# Fitting a nanobody to the helices and strand edge of an ABM domain

This site asks a binder to handle several kinds of chemistry at once. It offers the exposed backbone of a β-strand, a row of glutamates with arginines nearby, and a helical face where polar side chains lie among aromatic and aliphatic ones. Any polar group covered by the binder gives up water and needs a suitable partner in return.

The target is an ABM domain-containing protein from Eisenbacteria bacterium. All structures here, and every gain, loss or neutral effect, are estimated by computation rather than measured.

Target sequence: MLVIVWEFVVKPERSEDFESLYREDGAWAELFRESPGFVSTTLMKDLKLPLRYMVADRWTSEEAFEEFKRSHAERYQALDLRCQRFTERETELGRFDFVH

Starting nanobody: QVQLVESGGGPVEAGGSLRLSCAASGRTDSILTMAWFRQAPGKEREFLSVLRWRTGTTSIADSVKGRFTMSRDPAKITVYLQMNGLKPEDTAVYYCAAARTRYSDNNGRAEDYDDWGQGTQVTVSS

Co-folded model of the target and the binder:
């Protein structure tokens, strides 16, 4: 099972816009659920830095995520472009496998 | 973890054109931005252009605006720098760079980049 971890720093006063897209029932989750390989997305807000967020996306495999990006390329890019208006920076921190 | 290989450098006469290529391999799925820098002898690395991978949008440094353009091949993880109207002062080693972080201000600093190519020499004769 793949986990992709993201860090975001959100622009001042845009947290509600950002959260509407990235929360577990938001726009990203709606798009991801079209793939049978999507498991879940989790949005976490930093307790000390009010504009800093972490996102953990869970997929059945790295192959499933890459297939989603190919099959939904235009919609993925359009939503990504829309989301960029709300962030100062975005970083993929890493990709992980669960250790059981 | 990302390997970058530049090509297309070489000698060229003033007023001429070159197209540089940078091919990425390895963990390329996490690349959010790619950029071109150059370094002339005795000078600091100079930012030239950046491409945001997901949208294909580019930004060009003022010093080369109108002469240089950056592009990508959407079928490959490859970016290009088209250089027209070359001058002797364009003589430098040209570097490709890649980053996992996208900044709203266009990633203009060398410190913003995680991976670098070995560079390709461009020499412009008068």
């Amino acid at each position: 099972m793949l986990v992709i971890v993201w860090e975001f720093v959100v622009k001042p006063e845009r947290s509600e816009d950002f959260e509407s897209l990235y929360r577990e029932d938001g726009a990203w989750a709606e798009l991801f659920r079209e793939s049978p390989g999507f498991v879940s997305t989790t949005l976490m807000k930093d307790l000390k830095l009010p504009l800093r967020y972490m996102v953990a996306d869970r997929w059945t495999s790295e192959e499933a995520f890459e297939e989603f990006k190919r099959s939904h390329a235009e919609r993925y890019q359009a939503l990504d472009l829309r989301c960029q208006r709300f962030t100062e920076r975005e970083t993929e921190l890493g990709r992980f496998d669960f250790v059981h | 973890q990302v390997q970058l290989v530049e090509s297309g450098g070489g000698p060229v006469e003033a007023g001429g054109s070159l197209r540089l290529s940078c091919a990425a391999s390895g963990r390329t799925d996490s690349i959010l931005t790619m950029a071109w820098f150059r370094q002339a002898p005795g000078k600091e690395r100079e930012f030239l252009s950046v491409l945001r991978w997901r949208t294909g949008t580019t930004s060009i440094a003022d010093s080369v605006k109108g002469r240089f353009t950056m592009s990508r091949d959407p079928a490959k993880i490859t970016v290009y720098l088209q250089m027209n109207g070359l001058k002797p002062e364009d003589t430098a080693v040209y570097y490709c760079a890649a980053a996992r972080t996208r900044y709203s201000d266009n990633n203009g600093r060398a410190e913003d980049y995680d991976d670098w190519g070995q560079g390709t020499q461009v020499t412009v004769s008068s």

Residues are numbered sequentially along each chain, not by an antibody scheme. Substitutions are always in the nanobody. Each mutant is built on and compared with the template, meaning the best design so far.

## CDR2 and the helical face

Mutant 1 is T55N. In CDR2, T55 only grazes the target's helical residues L81 and Q84. Is T55N predicted to harm or help the complex?

Result: Helpful, by a large predicted margin. N55 lies against target Q77, D80 and L81 and hydrogen-bonds to D80 and Q84. Its amide can both donate and accept hydrogen bonds, and probably reaches partners that threonine cannot. This mutant becomes the template.

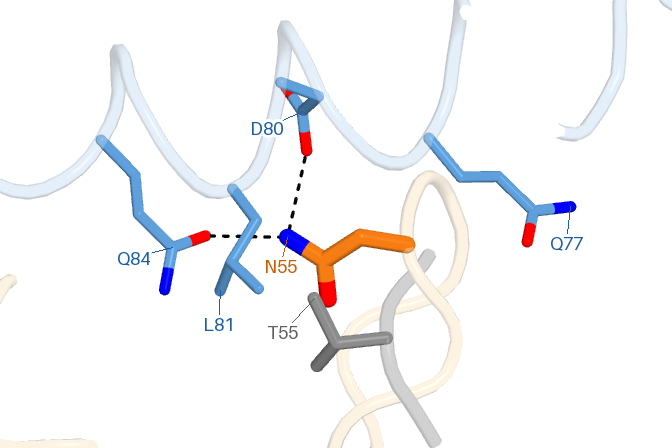
T55N beside target Q77, D80, L81 and Q84, with the old side chain gray, the new one orange and target residues blue. Dashes in these pictures mark polar contacts in a single prediction; the text goes by what most predictions agree on, which may be fewer bonds.

## CDR3 along the strand

Mutant 2 is R100Y/Y103D. In CDR3, R100 pairs backbone to backbone with target E92, and Y103 rests on target R89. Is this variant a gain or a loss for predicted binding?

Result: Seemingly a large loss. The modelled placement is too uncertain to read contacts from. The pair removes a positive charge and adds a negative one beside a glutamate-rich strand, which may be unfavorable, but neither substitution can be singled out. The template stays.

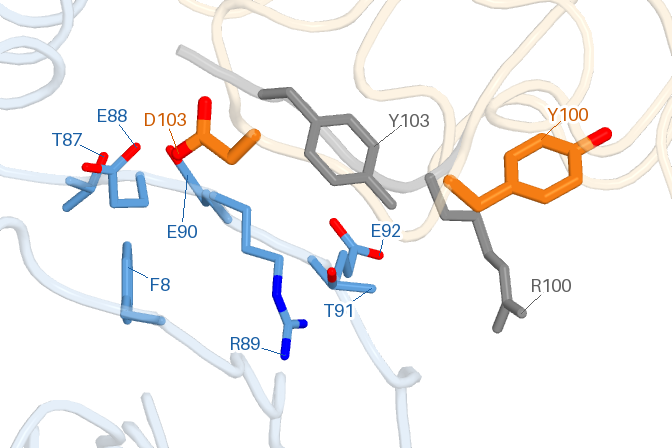
R100Y/Y103D overlaid on the template's pose, with target F8 and T87 through E92.

## CDR1 and its charged surroundings

Mutant 3 is D29S/L32V, both in CDR1. D29 touches target R95 through a salt bridge and a backbone hydrogen bond, but sits near the like charges of target E62 and E92. L32 contacts target W6, E90 and T91. If only variants with better predicted binding are worth making, does this one qualify?

Result: It qualifies; predicted binding goes up. S29 keeps the backbone bond to R95, and V32 touches just W6. The nanobody's S30 leaves target E92, while its R52 gains salt bridges to target D80 and E90 and a hydrogen bond to Q84. Less repulsion, a closer fit or both may be responsible. The pair enters the template together.

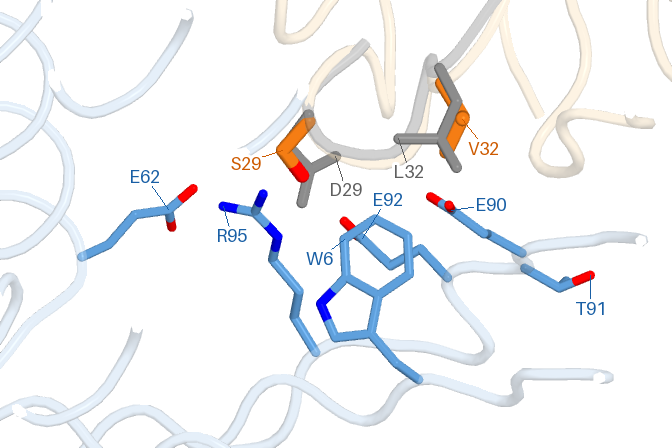
D29S/L32V with target W6, E62, E90, T91, E92 and R95.

## CDR2 between the aromatics and the helix

Mutant 4 is R54K. R54 in CDR2 lies against target W6, W28, Y76 and D80, hydrogen-bonding to Y76 and forming a salt bridge with D80. Is R54K a predicted improvement over the template?

Result: No, it is on par, and the template stays. K54 retains the salt bridge and touches W6 and Y76. The W28 contact and the hydrogen bond to Y76 disappear, as does the packing of nanobody R102 against target Q84. A long chain with a positive tip appears sufficient here.

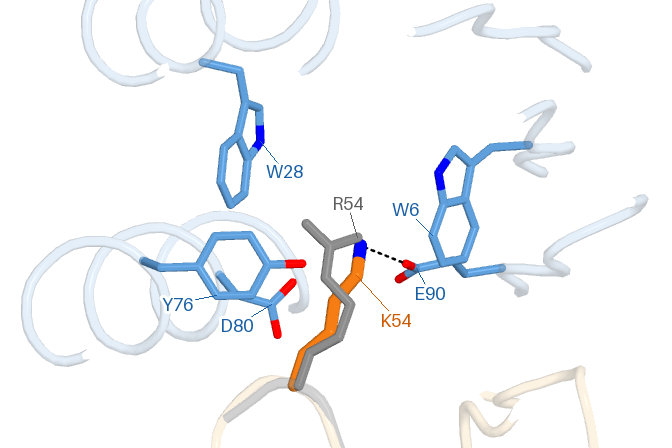
R54K with target W6, W28, Y76, D80 and E90.

Mutant 5 is N55S. The template's N55 touches target Q77 and L81 and hydrogen-bonds to D80 and Q84. Is it true that N55S would impair recognition of the target?

Result: True; predicted recognition is severely impaired. S55 keeps only the contact with Q77. Like the original threonine, it offers a hydroxyl that is probably too close to the backbone to replace the amide. N55 stays.

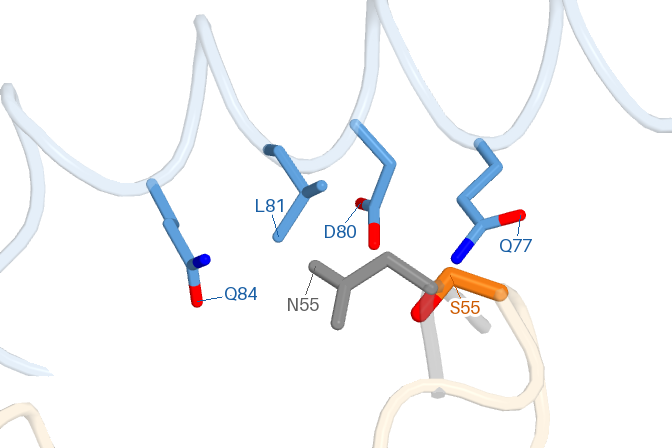
N55S with target Q77, D80, L81 and Q84.

Mutant 6 is N55G, which removes the side chain that links target D80 and Q84. After N55G, how well is the nanobody expected to bind?

Result: Probably far less well than before, and no reliable pose emerges. Glycine allows unusual backbone angles, as asparagine often does in turns, so the drop suggests that this freedom alone is not enough. It is not kept.

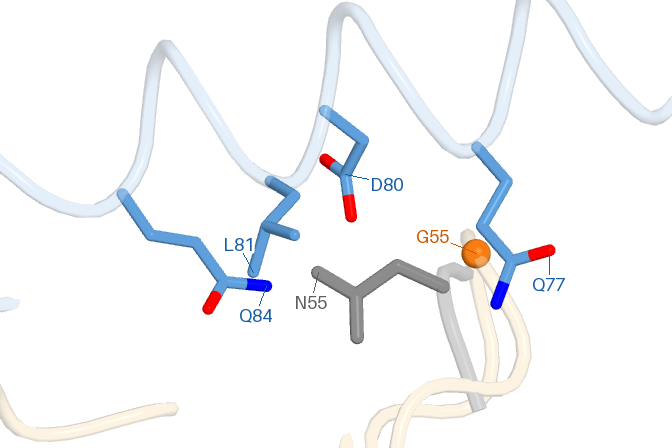
N55G with target Q77, D80, L81 and Q84.

Mutant 7 is R54I, putting a branched hydrocarbon where arginine meets the target's aromatics and D80. Is it predicted to be harmful or helpful?

Result: Harmful, in the model. I54 still touches Y76 and D80 and gains a backbone hydrogen bond to target Q77, but loses W6, W28, the hydrogen bond to Y76 and the salt bridge. Nanobody R102 again loses its packing against Q84. Since lysine is tolerated, the likely deficit is charge, reach or both. R54 stays.

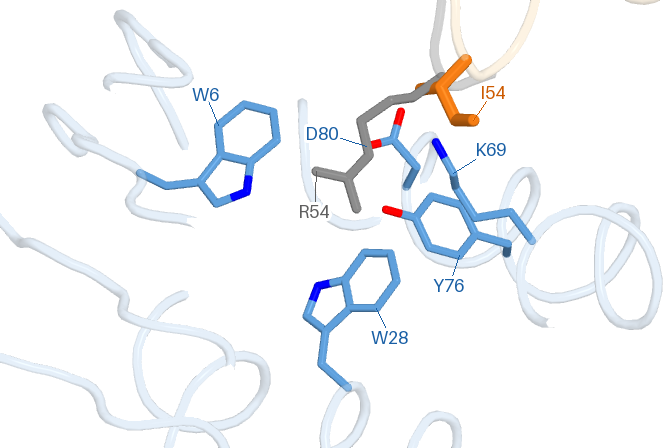
R54I with target W6, W28, K69, Y76 and D80.

Mutant 8 is N55A, leaving a methyl group in place of the amide that bonds to target D80 and Q84. Would you call it a gain or a loss for predicted binding?

Result: Seemingly a heavy loss, with no trustworthy placement on the target. Alanine has no side-chain hydrogen-bonding group, and any nonpolar contact it could offer L81 apparently fails to compensate. The template is unchanged.

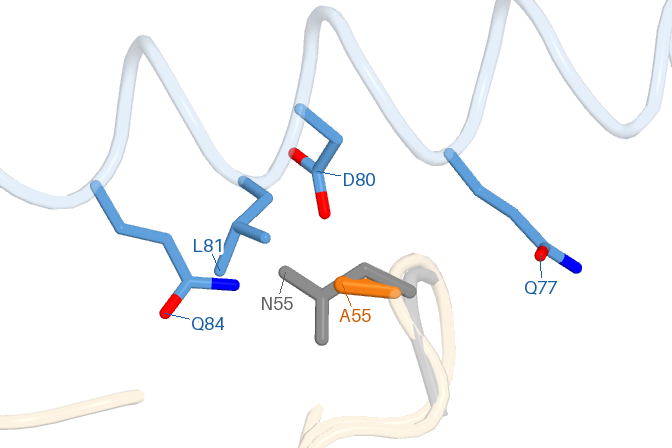
N55A with target Q77, D80, L81 and Q84.

## CDR3 and CDR2 around the target's Q84

Mutant 9 is R102K. R102 in CDR3 touches target Q84 and hydrogen-bonds to the backbones of Q84 and T87 and to the T87 side chain. It also meets target E90 through both backbone pairing and a salt bridge. Does R102K qualify as a predicted improvement?

Result: It does not; predicted binding falls sharply. K102 keeps only the backbone pairing with E90. Positive charge alone is evidently insufficient. Side-chain shape may matter, although this mutant cannot show that the lost bonds themselves are required. R102 stays.

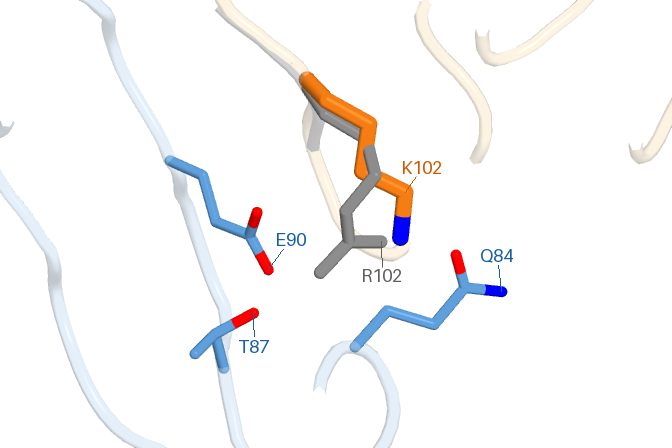
R102K with target Q84, T87 and E90.

Mutant 10 is N55Q, which lengthens by one methylene the amide side chain bonded to target D80 and Q84. Is it predicted to improve on the template?

Result: No, it is a large predicted step backward, and the model cannot place it with confidence. Given the smaller residues already tried, the position seems to need an amide at just asparagine's distance from the backbone. N55 remains.

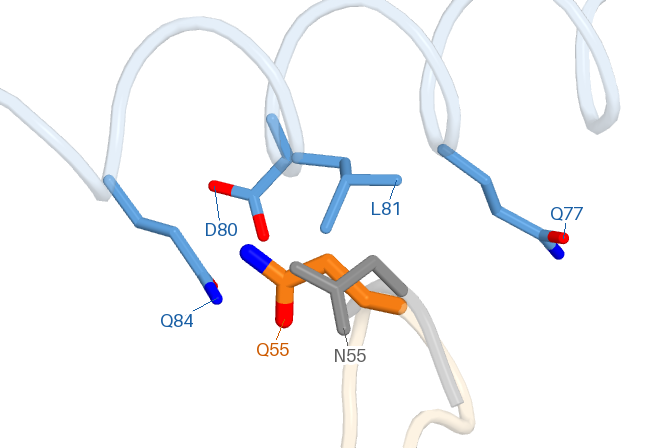
N55Q overlaid on the template's pose, with target Q77, D80, L81 and Q84.

Mutant 11 is R100Y/R102Q. The template's R100 pairs with the backbone of target E92 and hydrogen-bonds to that of L93, while R102 engages target Q84, T87 and E90. Is it true that this pair would impair recognition?

Result: True, predicted recognition is impaired, and the pair is dropped. Backbone pairing with E92 and E90 survives, but both positions lose their other contacts. Nanobody S30 now touches and hydrogen-bonds to E92. Removing two positive charges near an acidic strand may contribute, though the substitutions' effects cannot be separated.

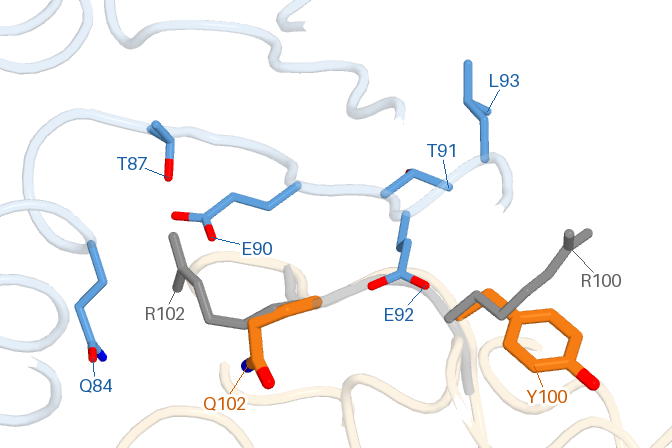
R100Y/R102Q with target Q84, T87, E90, T91, E92 and L93.

Mutant 12 is S104N. S104 in CDR3 rests against target E88, bonding to it through both backbone and side chain. How well is the nanobody expected to bind afterward?

Result: Probably about as well as before, so S104 stays. N104 keeps the backbone pairing and reaches target Q84, T87 and E90. Nanobody R102 gains a salt bridge to target D80, and nanobody D105 gains one to target K11 while nearing the like charge of E88. However, R52 loses its bonds to D80, Q84 and E90. The gains and losses plausibly cancel.

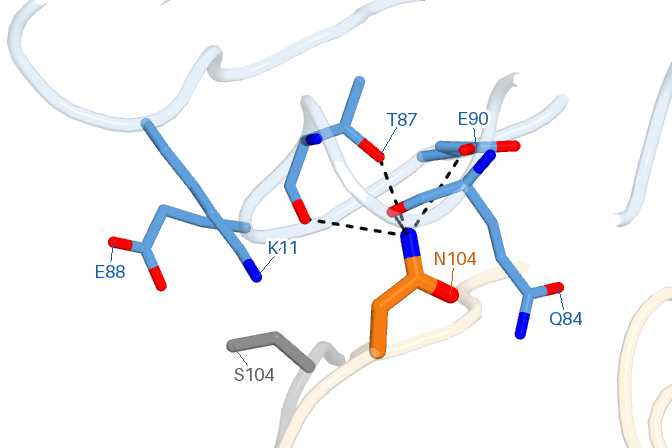
S104N with target K11, Q84, T87, E88 and E90.

## CDR1 and CDR2 across the target's sheet

Mutant 13 is V32K. In CDR1, V32 contacts only target W6. Is lysine here predicted to harm or help the complex?

Result: Harmful, and strongly so in the prediction. K32 still touches W6 and forms a salt bridge with target E92, but comes close to the positive R95. Nanobody R52 loses its bonds to target D80, Q84 and E90, while R102 picks up D80 and Q84. The new salt bridge probably cannot repay the cost of fitting a long, charged chain here. V32 stays.

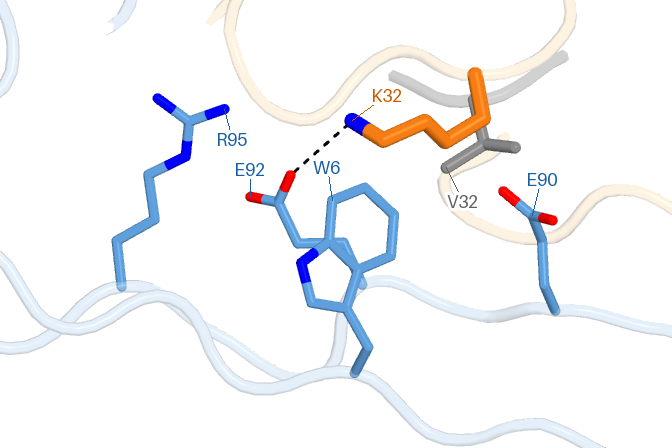
V32K with target W6, E90, E92 and R95.

Mutant 14 is R52E. R52 in CDR2 forms salt bridges with target D80 and E90, and touches and hydrogen-bonds to Q84. Is this charge reversal a gain or a loss for predicted binding?

Result: Seemingly a large loss. E52 merely brushes Q84. Nanobody R102 gains contacts with D80 and E90 but loses its bonds to the Q84 and T87 backbones, and N55 leaves L81. Mutant 12 gives up R52's bonds with little net effect, so placing an acid between two target acids is probably an additional penalty. R52 stays.

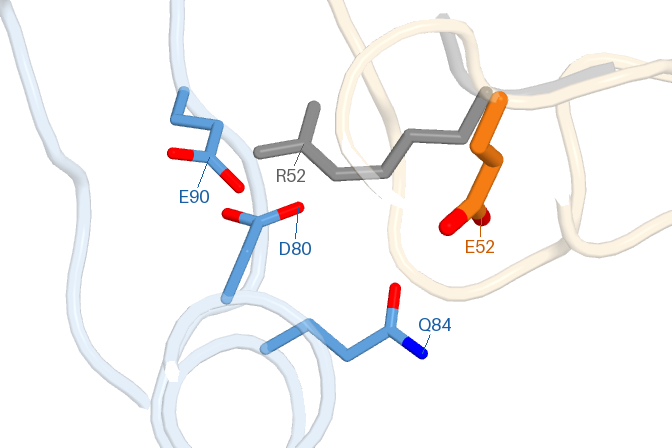
R52E with target D80, Q84 and E90.

Mutant 15 is S29N. S29 in CDR1 makes a backbone hydrogen bond to target R95. Does S29N earn a place among variants with better predicted binding?

Result: It does not; predicted binding is flat. N29 keeps that bond, leans against R95 and hydrogen-bonds to target E62, while nanobody R102 loses its packing against target Q84. Either neutral polar residue seems acceptable, and S29 stays.

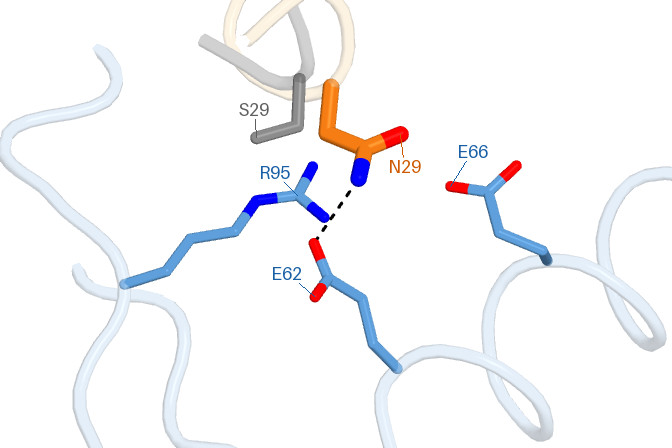
S29N with target E62, E66 and R95.

Mutant 16 is V32A/R54L. Both original residues touch target W6, and R54 also engages W28, Y76 and D80. Is the pair a predicted improvement over the template?

Result: No, the model puts it far behind. A32 has no stable target contact. L54 touches Y76 and D80 and makes a backbone bond to Q77, without the salt bridge. Nanobody S29, N55 and R100 lose contacts with target R95, L81 and E92, respectively, although R100 gains T91 and R102 gains D80. Losing both W6 contacts and the charge at 54 may loosen the fit, but the blame cannot be divided. Neither substitution is kept.

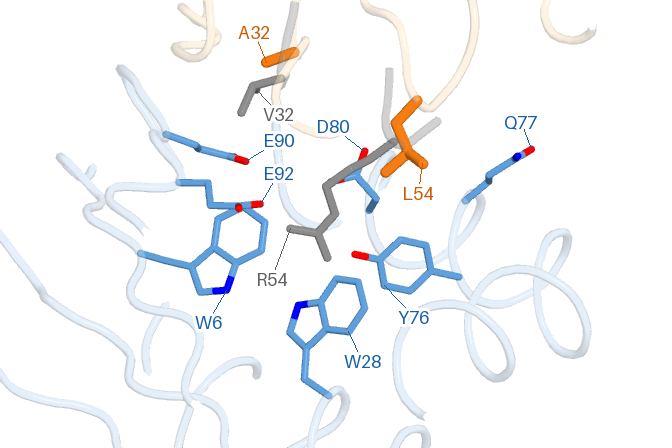
V32A/R54L with target W6, W28, Y76, Q77, D80, E90 and E92.

## CDR3 at the strand edge

Mutant 17 is R102Y, replacing the arginine that engages target Q84, T87 and E90 with an aromatic residue. Is it true that R102Y would impair recognition?

Result: Not true; predicted recognition improves greatly, and this mutant becomes the template. Y102 keeps only the backbone pairing with E90, and nanobody D105 moves near the like charge of target E88. The contacts do not explain the gain, since lysine keeps the same bond and fares much worse. The rigid ring might favor the loop's bound shape, but that is conjecture.

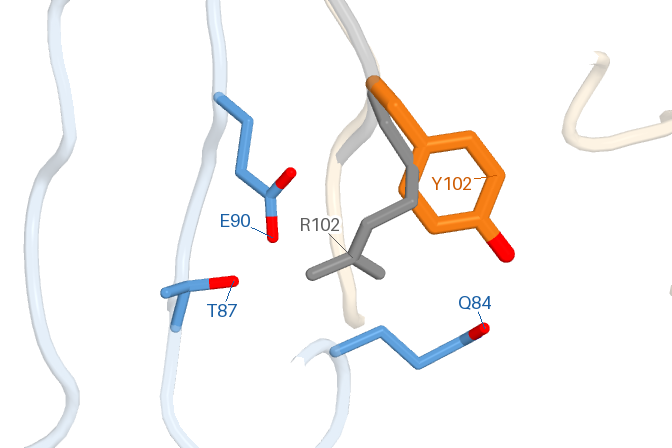
R102Y with target Q84, T87 and E90.

## The whole interface

The best design overall carries D29S/L32V/T55N/R102Y. It is predicted to bind far better than the starting nanobody, and its interface is modelled with confidence.

Final sequence: QVQLVESGGGPVEAGGSLRLSCAASGRTSSIVTMAWFRQAPGKEREFLSVLRWRNGTTSIADSVKGRFTMSRDPAKITVYLQMNGLKPEDTAVYYCAAARTYYSDNNGRAEDYDDWGQGTQVTVSS

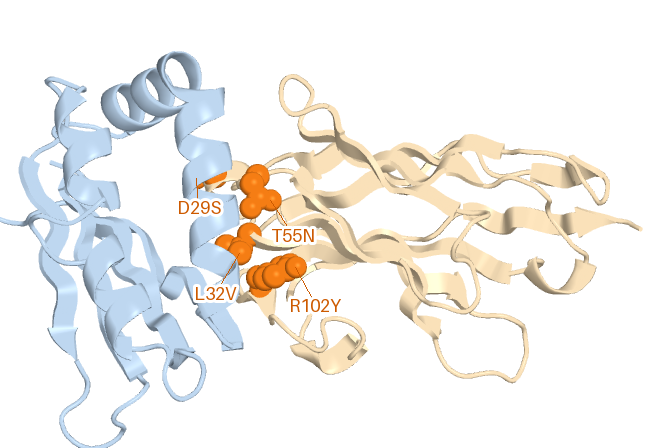
The final complex, with the target pale blue, the nanobody pale orange and the side chains that differ from the start shown as orange spheres.

On the target's helical face, the predictions favor asparagine at nanobody position 55, bonded to D80 and Q84. Every smaller or longer residue tried there does much worse. They also favor a long, positive side chain at 54, reaching D80 beside W6 and Y76, and arginine over glutamate at 52, between D80 and E90.

Along the strand, CDR3 positions 100, 102 and 104 pair with the backbones of target E92, E90 and E88, while nanobody T101 and Y103 rest on target T91 and R89. Tyrosine is the favored residue at 102, and serine or asparagine serves at 104. In CDR1, the favored combination is a neutral polar residue at 29 with valine at 32 against target W6.

The predictions argue against lysine at 32 or 102, an acid at 52 and an aliphatic replacement at 54. They also caution against choosing substitutions by their new contacts alone, since an added salt bridge can accompany a loss and a side chain with fewer contacts can bring a large gain.